# Redesigning a minibinder against ribosomal protein bS20

Our target is the small ribosomal subunit protein bS20 from Chloroflexota: MPNTKKNPSALKVERRDARKAIYRGIVRSSTRTEIKKVRSLIAAGKLTEAEEALRPALSALDKAAEKGVIHKNNAARRKSRLVAALSKAKELS

We start from this 87-residue minibinder: SEEEEDKLHDLAYDLVDAVFDGDIEKARKYLEELKKYPGAREPIKKEIGDVKWVAKKLAKDGDKKELAKQALELAKEMEKVEKELAQ

Backbone model:
């Protein structure tokens, strides 16, 4: 409904879409923060701490997929990459 | 390097996120950045299906059918870029 004045129905749709985008953004940001924690700890050689941080990161990916923010296959790939990165770091230590 | 590989995967995730938020121009900017790196082939390839999945979700919303079409067009652009990087 293109005009310079928005009717009440258009405003409700915009507010709904904005709330959904904010929600997705929060879930994405939280998930990436958890993943970056694990990566940072691996890079620092703090492998015990990285292992402790792994479980919240995996849970965040599973929850993001459950909420429909990412595809479940996307979550599976990112979990696999993260687990493999920690396993490789433990092997080399 | 693992650091560059992680960066390229993160950019590909950002691309999909932009599509989900209806910002196709931003998603194209991420694709243009990814193209600069031969190592982006696999991140791009892996996210084509996710872009199509987002397009399907957008298509179910009657107000977003044009965005769904644009997302499918972007998925085709990603396929072309993936093939170019495969050379």

The site is mostly helical and rich in arginine. The binder's first helix faces target Arg24, Arg28, Arg32, Arg39, Arg78 and Arg81, while its third helix meets target Asn74, Arg77 and the loop from Gly68 to His71.

Every structure and outcome here is computed by a predictive model, with nothing measured in an assay. Each step mutates the binder and is compared with the running best.

## Step 1: Glutamine in place of Tyr13, tryptophan in place of Phe20

This pair ranks far worse than the start. Gln13 still rests against target Arg78 and adds a hydrogen bond to it. Trp20 reaches target Arg28 and bonds to the backbone of Val69, but gives up the old packing on the loop. Binder Asp21 also loses its salt bridge to target Arg24. Either mutation could be responsible.

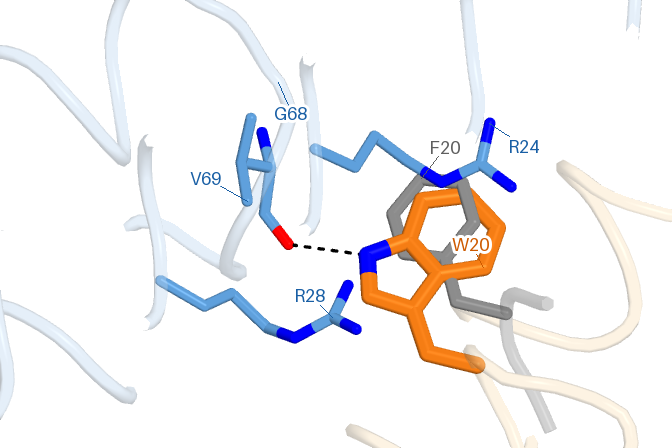
Tryptophan (orange) in place of Phe20 (gray), with target Arg24, Arg28, Gly68 and Val69 in blue. Dashes in these pictures mark polar contacts in a single prediction; a bond that most other predictions lack is treated as absent in the text.

## Step 2: Glutamate in place of Asp6, proline in place of Asp21

The result is far worse, and the binder cannot be placed reliably. In the running best, Asp6 pairs with target Arg39 and Arg81, and Asp21 with target Arg24 and Arg28. Proline removes a charge and may distort the helix, but we cannot separate that from the lengthened acid at position 6.

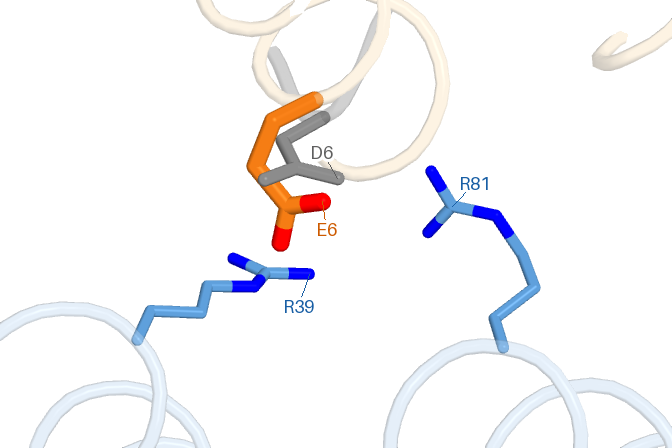
Glutamate in place of Asp6, overlaid on the earlier pose, with target Arg39 and Arg81.

## Step 3: Glutamate in place of Lys57

This charge reversal ranks far worse. Lys57 only grazes target Gly68, and the glutamate finds no lasting partner, yet the binder adopts a different pose. The local contacts don't explain why.

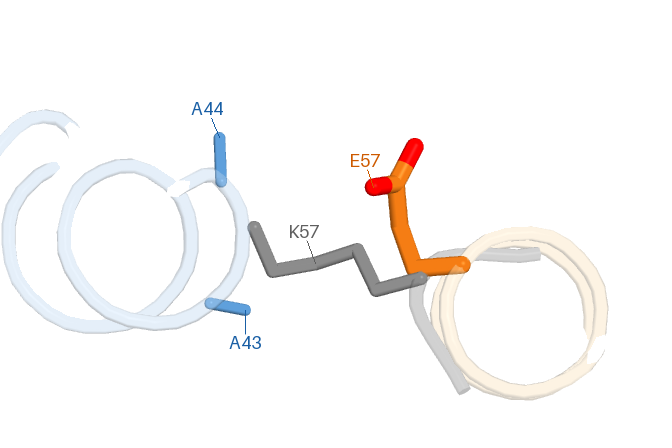
Glutamate in place of Lys57, the old binder overlaid on the new pose, with target Ala43 and Ala44.

## Step 4: Leucine in place of Phe20

With leucine, the design ranks worse. It still lies against target Arg24 and Val69, but loses the contact with Gly68 and the backbone hydrogen bond to Arg24. A broad, flat ring probably covers this patch better than a branched side chain.

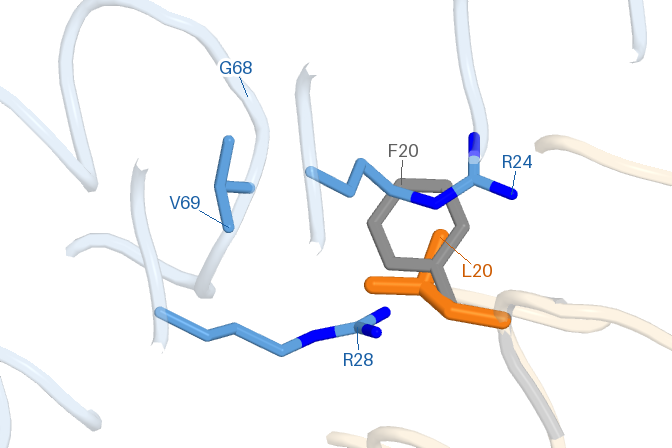
Leucine in place of Phe20, with target Arg24, Arg28, Gly68 and Val69.

## Step 5: Arginine in place of Glu2, histidine in place of Tyr13

Together these rank better, and we carry both forward. Position 2 trades a salt bridge with target Lys88 for packing against Ala85, despite coming near the target's positive Arg81. His13 keeps tyrosine's contact with target Arg78 and adds a hydrogen bond to Asn74. Binder Asp17 and Phe20 lose backbone hydrogen bonds. The gains presumably outweigh the losses, but neither mutation can claim the credit alone.

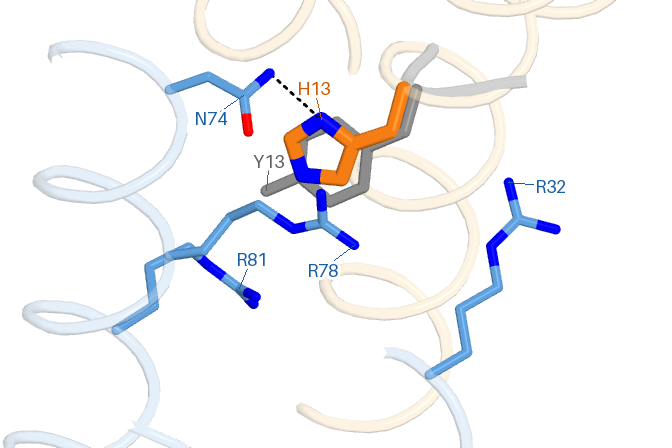
Histidine in place of Tyr13, with target Arg32, Asn74, Arg78 and Arg81.

## Step 6: Glutamate in place of Phe20

Against the new running best, this ranks far worse. Glu20 forms a salt bridge with target Arg24, but binder Asp21 loses its own, and the ring's packing on target Arg24 and Val69 disappears. We seem to have sacrificed a nonpolar contact merely to move a salt bridge.

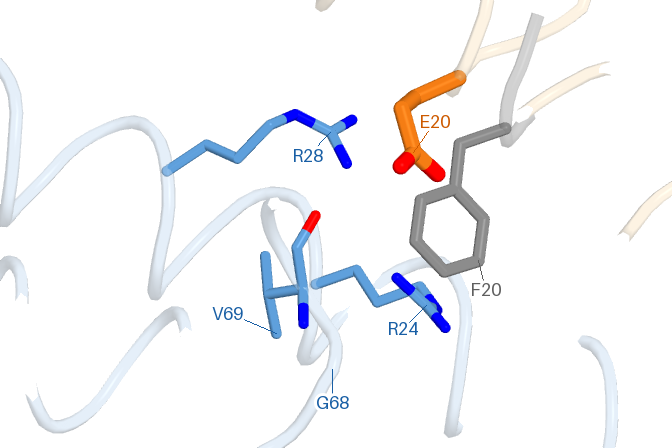
Glutamate in place of Phe20, with target Arg24, Arg28, Gly68 and Val69.

## Step 7: Glutamine in place of Arg2, serine in place of Lys64

The variant comes out far worse. Neither new residue holds on to the target, so Arg2's packing on target Ala85 and Lys64's salt bridge with target Asp17 both go. Relieving their like-charge encounters with target Arg81 and Arg16 apparently doesn't compensate.

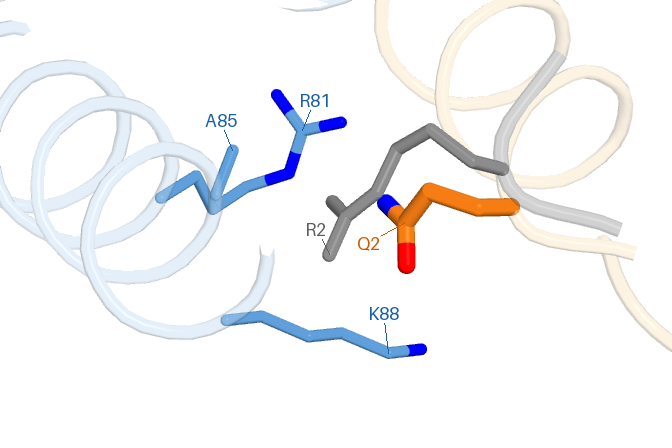
Glutamine in place of Arg2, with target Arg81, Ala85 and Lys88.

## Step 8: Asparagine in place of Asp10, alanine in place of Phe20

These mutations rank far worse, and the pose shifts. Neutral Asn10 touches target Arg39 without the salt bridge, while Ala20 leaves target Arg24 and Val69 for Arg28. Binder Asp14 also loses its pairing with target Arg32. Both the missing charge and the missing ring may contribute.

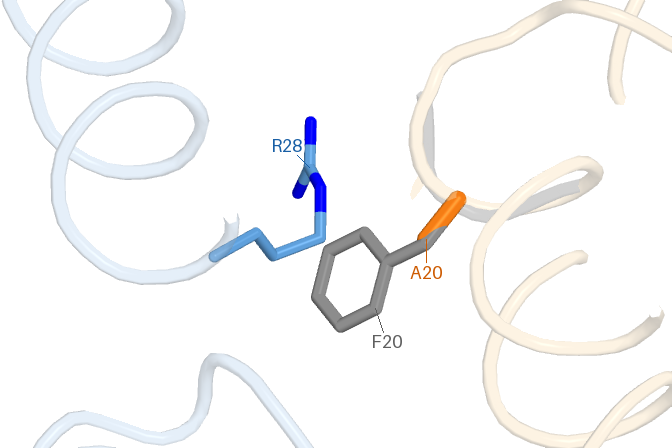
Alanine in place of Phe20, the old binder overlaid on the new pose, with target Arg28.

## Step 9: Serine in place of Asp21, isoleucine in place of Glu47

Here the ranking is far worse, with no dependable pose to inspect. In the running best, Asp21 bridges target Arg24 and Arg28, and Glu47 engages target Asn74 and Arg77. Removing an acid from each helix plausibly undermines the charge match on both.

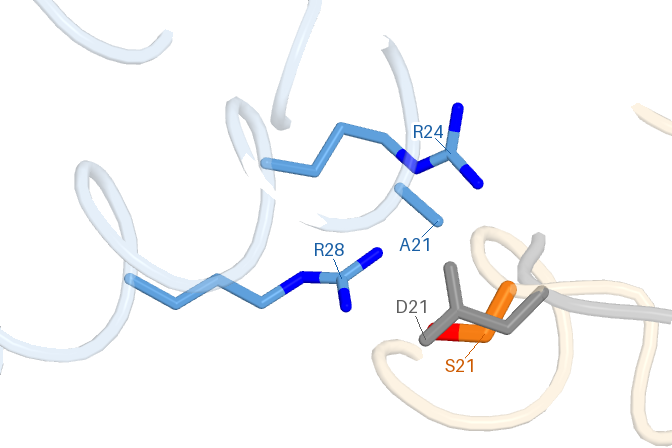
Serine in place of Asp21, overlaid on the earlier pose, with target Ala21, Arg24 and Arg28.

## Step 10: Arginine in place of Asp50

Arginine ranks far worse and leaves the binder's placement uncertain. Asp50 hydrogen-bonds to target Asn74 and pairs with Arg77, so a positive side chain here probably turns attraction into repulsion.

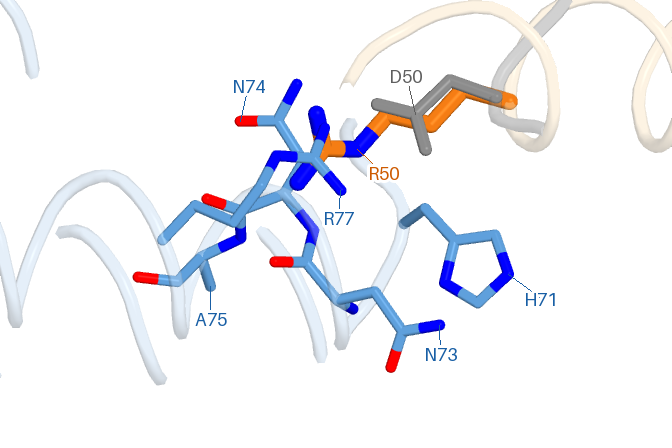
Arginine in place of Asp50, overlaid on the earlier pose, with target His71, Asn74 and Arg77.

## Step 11: Asparagine in place of Asp61

The ranking is about the same, so the running best stays. In a binder loop, Asp61 pairs with target Arg16 but also sits near the target's negative Asp17. Asparagine engages neither, and the lost attraction and lost repulsion may cancel.

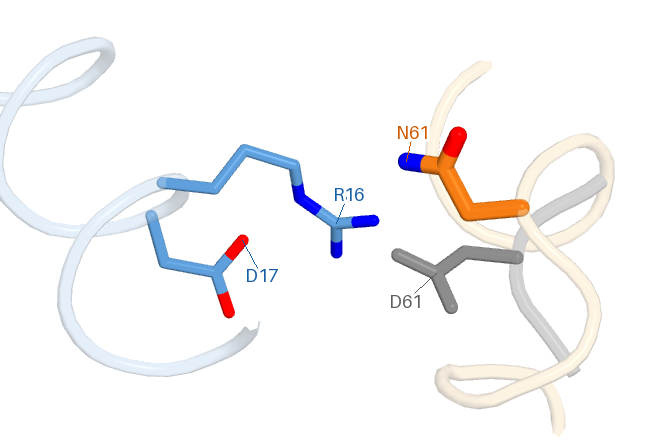
Asparagine in place of Asp61, with target Arg16 and Asp17.

## Step 12: Glutamate in place of Lys46

This charge reversal ranks better and becomes the running best. Glu46 keeps lysine's packing and backbone hydrogen bond with target Arg77, and adds salt bridges to Arg77 and Arg81. Binder Asp6 gives up its bridge to target Arg81, while binder Phe20 regains its backbone bond to target Arg24. The likely benefit is a complementary charge on a side chain that is already well placed.

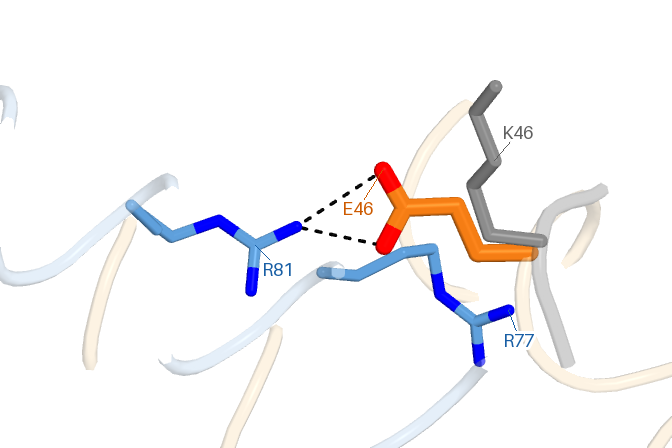
Glutamate in place of Lys46, with target Arg77 and Arg81.

## Step 13: Glutamate in place of His9, serine in place of Phe20

The combination ranks worse. Glu9 exchanges histidine's hydrogen bond to target Arg81 for a salt bridge. Ser20 keeps the backbone bond to target Arg24 but no longer packs there or on Val69, and binder Arg2 leaves target Ala85. Earlier steps point to the missing ring, though we never see Glu9 alone.

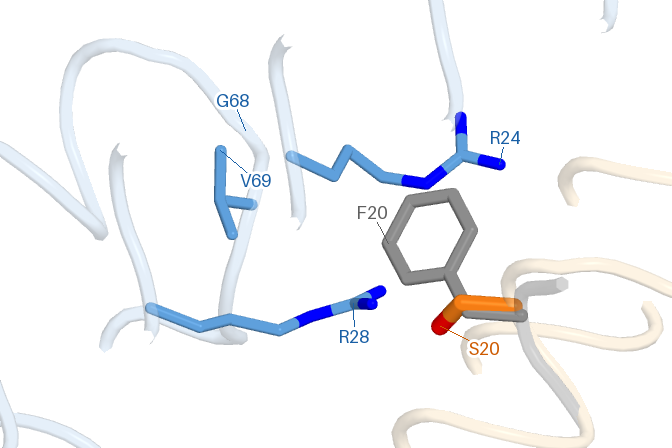
Serine in place of Phe20, with target Arg24, Arg28, Gly68 and Val69.

## Step 14: Glutamine in place of the binder's Asp17

Glutamine ranks worse. It stays against target Arg28 and gains a hydrogen bond to the backbone of Val69, but forfeits aspartate's salt bridges to Arg28 and Arg32. Between these arginines, charge appears to be worth more than a neutral hydrogen bond.

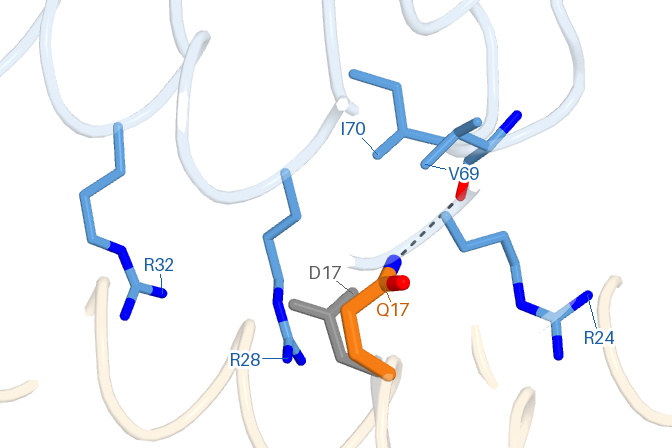
Glutamine in place of binder Asp17, with target Arg28, Arg32 and Val69.

## Step 15: Lysine in place of Arg2

The two rank roughly level, and we keep arginine. Arg2 rests on target Ala85 near the positive Lys88, whereas lysine only brushes Ala85. That suggests close packing here is not essential.

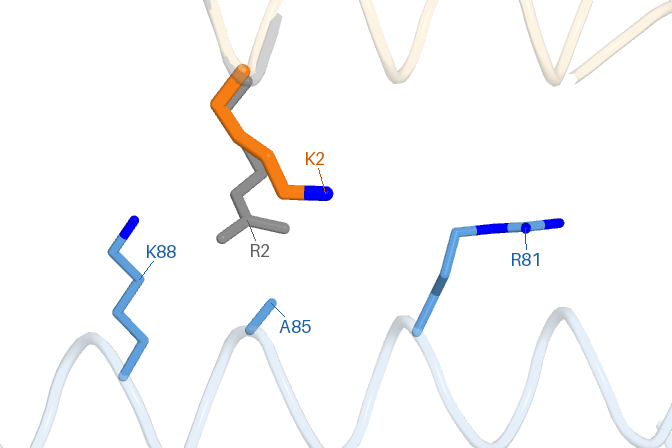
Lysine in place of Arg2, with target Arg81, Ala85 and Lys88.

## Step 16: Tyrosine in place of Asp6, glutamine in place of His9

This design ranks far worse. Tyr6 touches target Arg39 without the salt bridge, and Gln9 touches target Arg81 without the hydrogen bond. Binder Arg2 also loses target Ala85. Packing alone seems a poor substitute for those polar contacts, although we cannot divide the cost between the mutations.

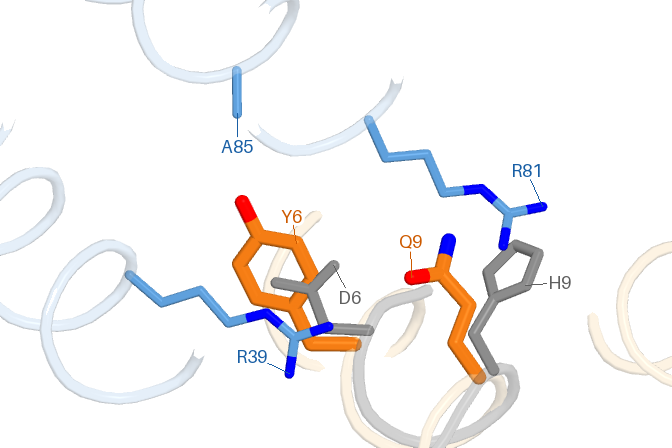
Tyrosine in place of Asp6 and glutamine in place of His9, with target Arg39, Arg81 and Ala85.

## What this target wants

The overall best carries arginine in place of Glu2, histidine in place of Tyr13 and glutamate in place of Lys46. It ranks better than the start, and its interface is predicted with confidence.

Here is its sequence: SREEEDKLHDLAHDLVDAVFDGDIEKARKYLEELKKYPGAREPIKEEIGDVKWVAKKLAKDGDKKELAKQALELAKEMEKVEKELAQ

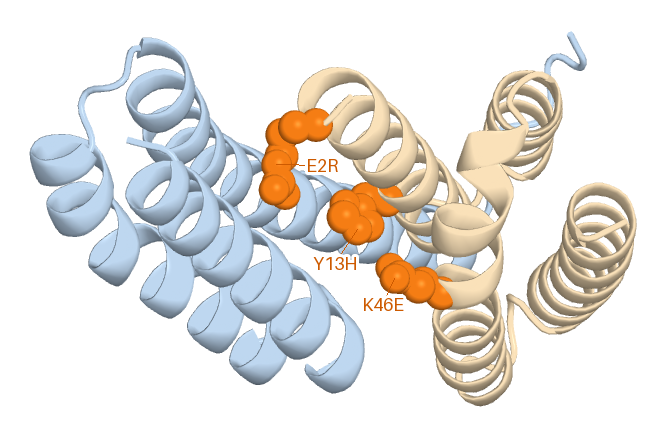
The final complex, with the target pale blue, the binder pale orange and the side chains that differ from the start as orange spheres.

The predictions favor acids placed directly opposite the target's arginines. Single mutations make the clearest case for binder Asp17 against target Arg28 and Arg32, Glu46 against Arg77 and Arg81, and Asp50 against Arg77. Binder Asp6, Asp10, Asp21 and Glu47 fit that pattern, though each changes only alongside another mutation.

They also favor phenylalanine at binder position 20, lying against target Arg24 and Val69: every variant that replaces it ranks lower. Binder Arg2 and His13 are favored as a pair, with lysine about as good at position 2, and position 61 tolerates a neutral amide.

For better predicted binding, avoid neutralizing or reversing the paired acids on the helices, and avoid adding negative charge indiscriminately. Glutamate helps at binder position 46, where it preserves the packing and adds salt bridges, but ranks far worse at 20, where the packing is lost, and at 57, where it finds no partner.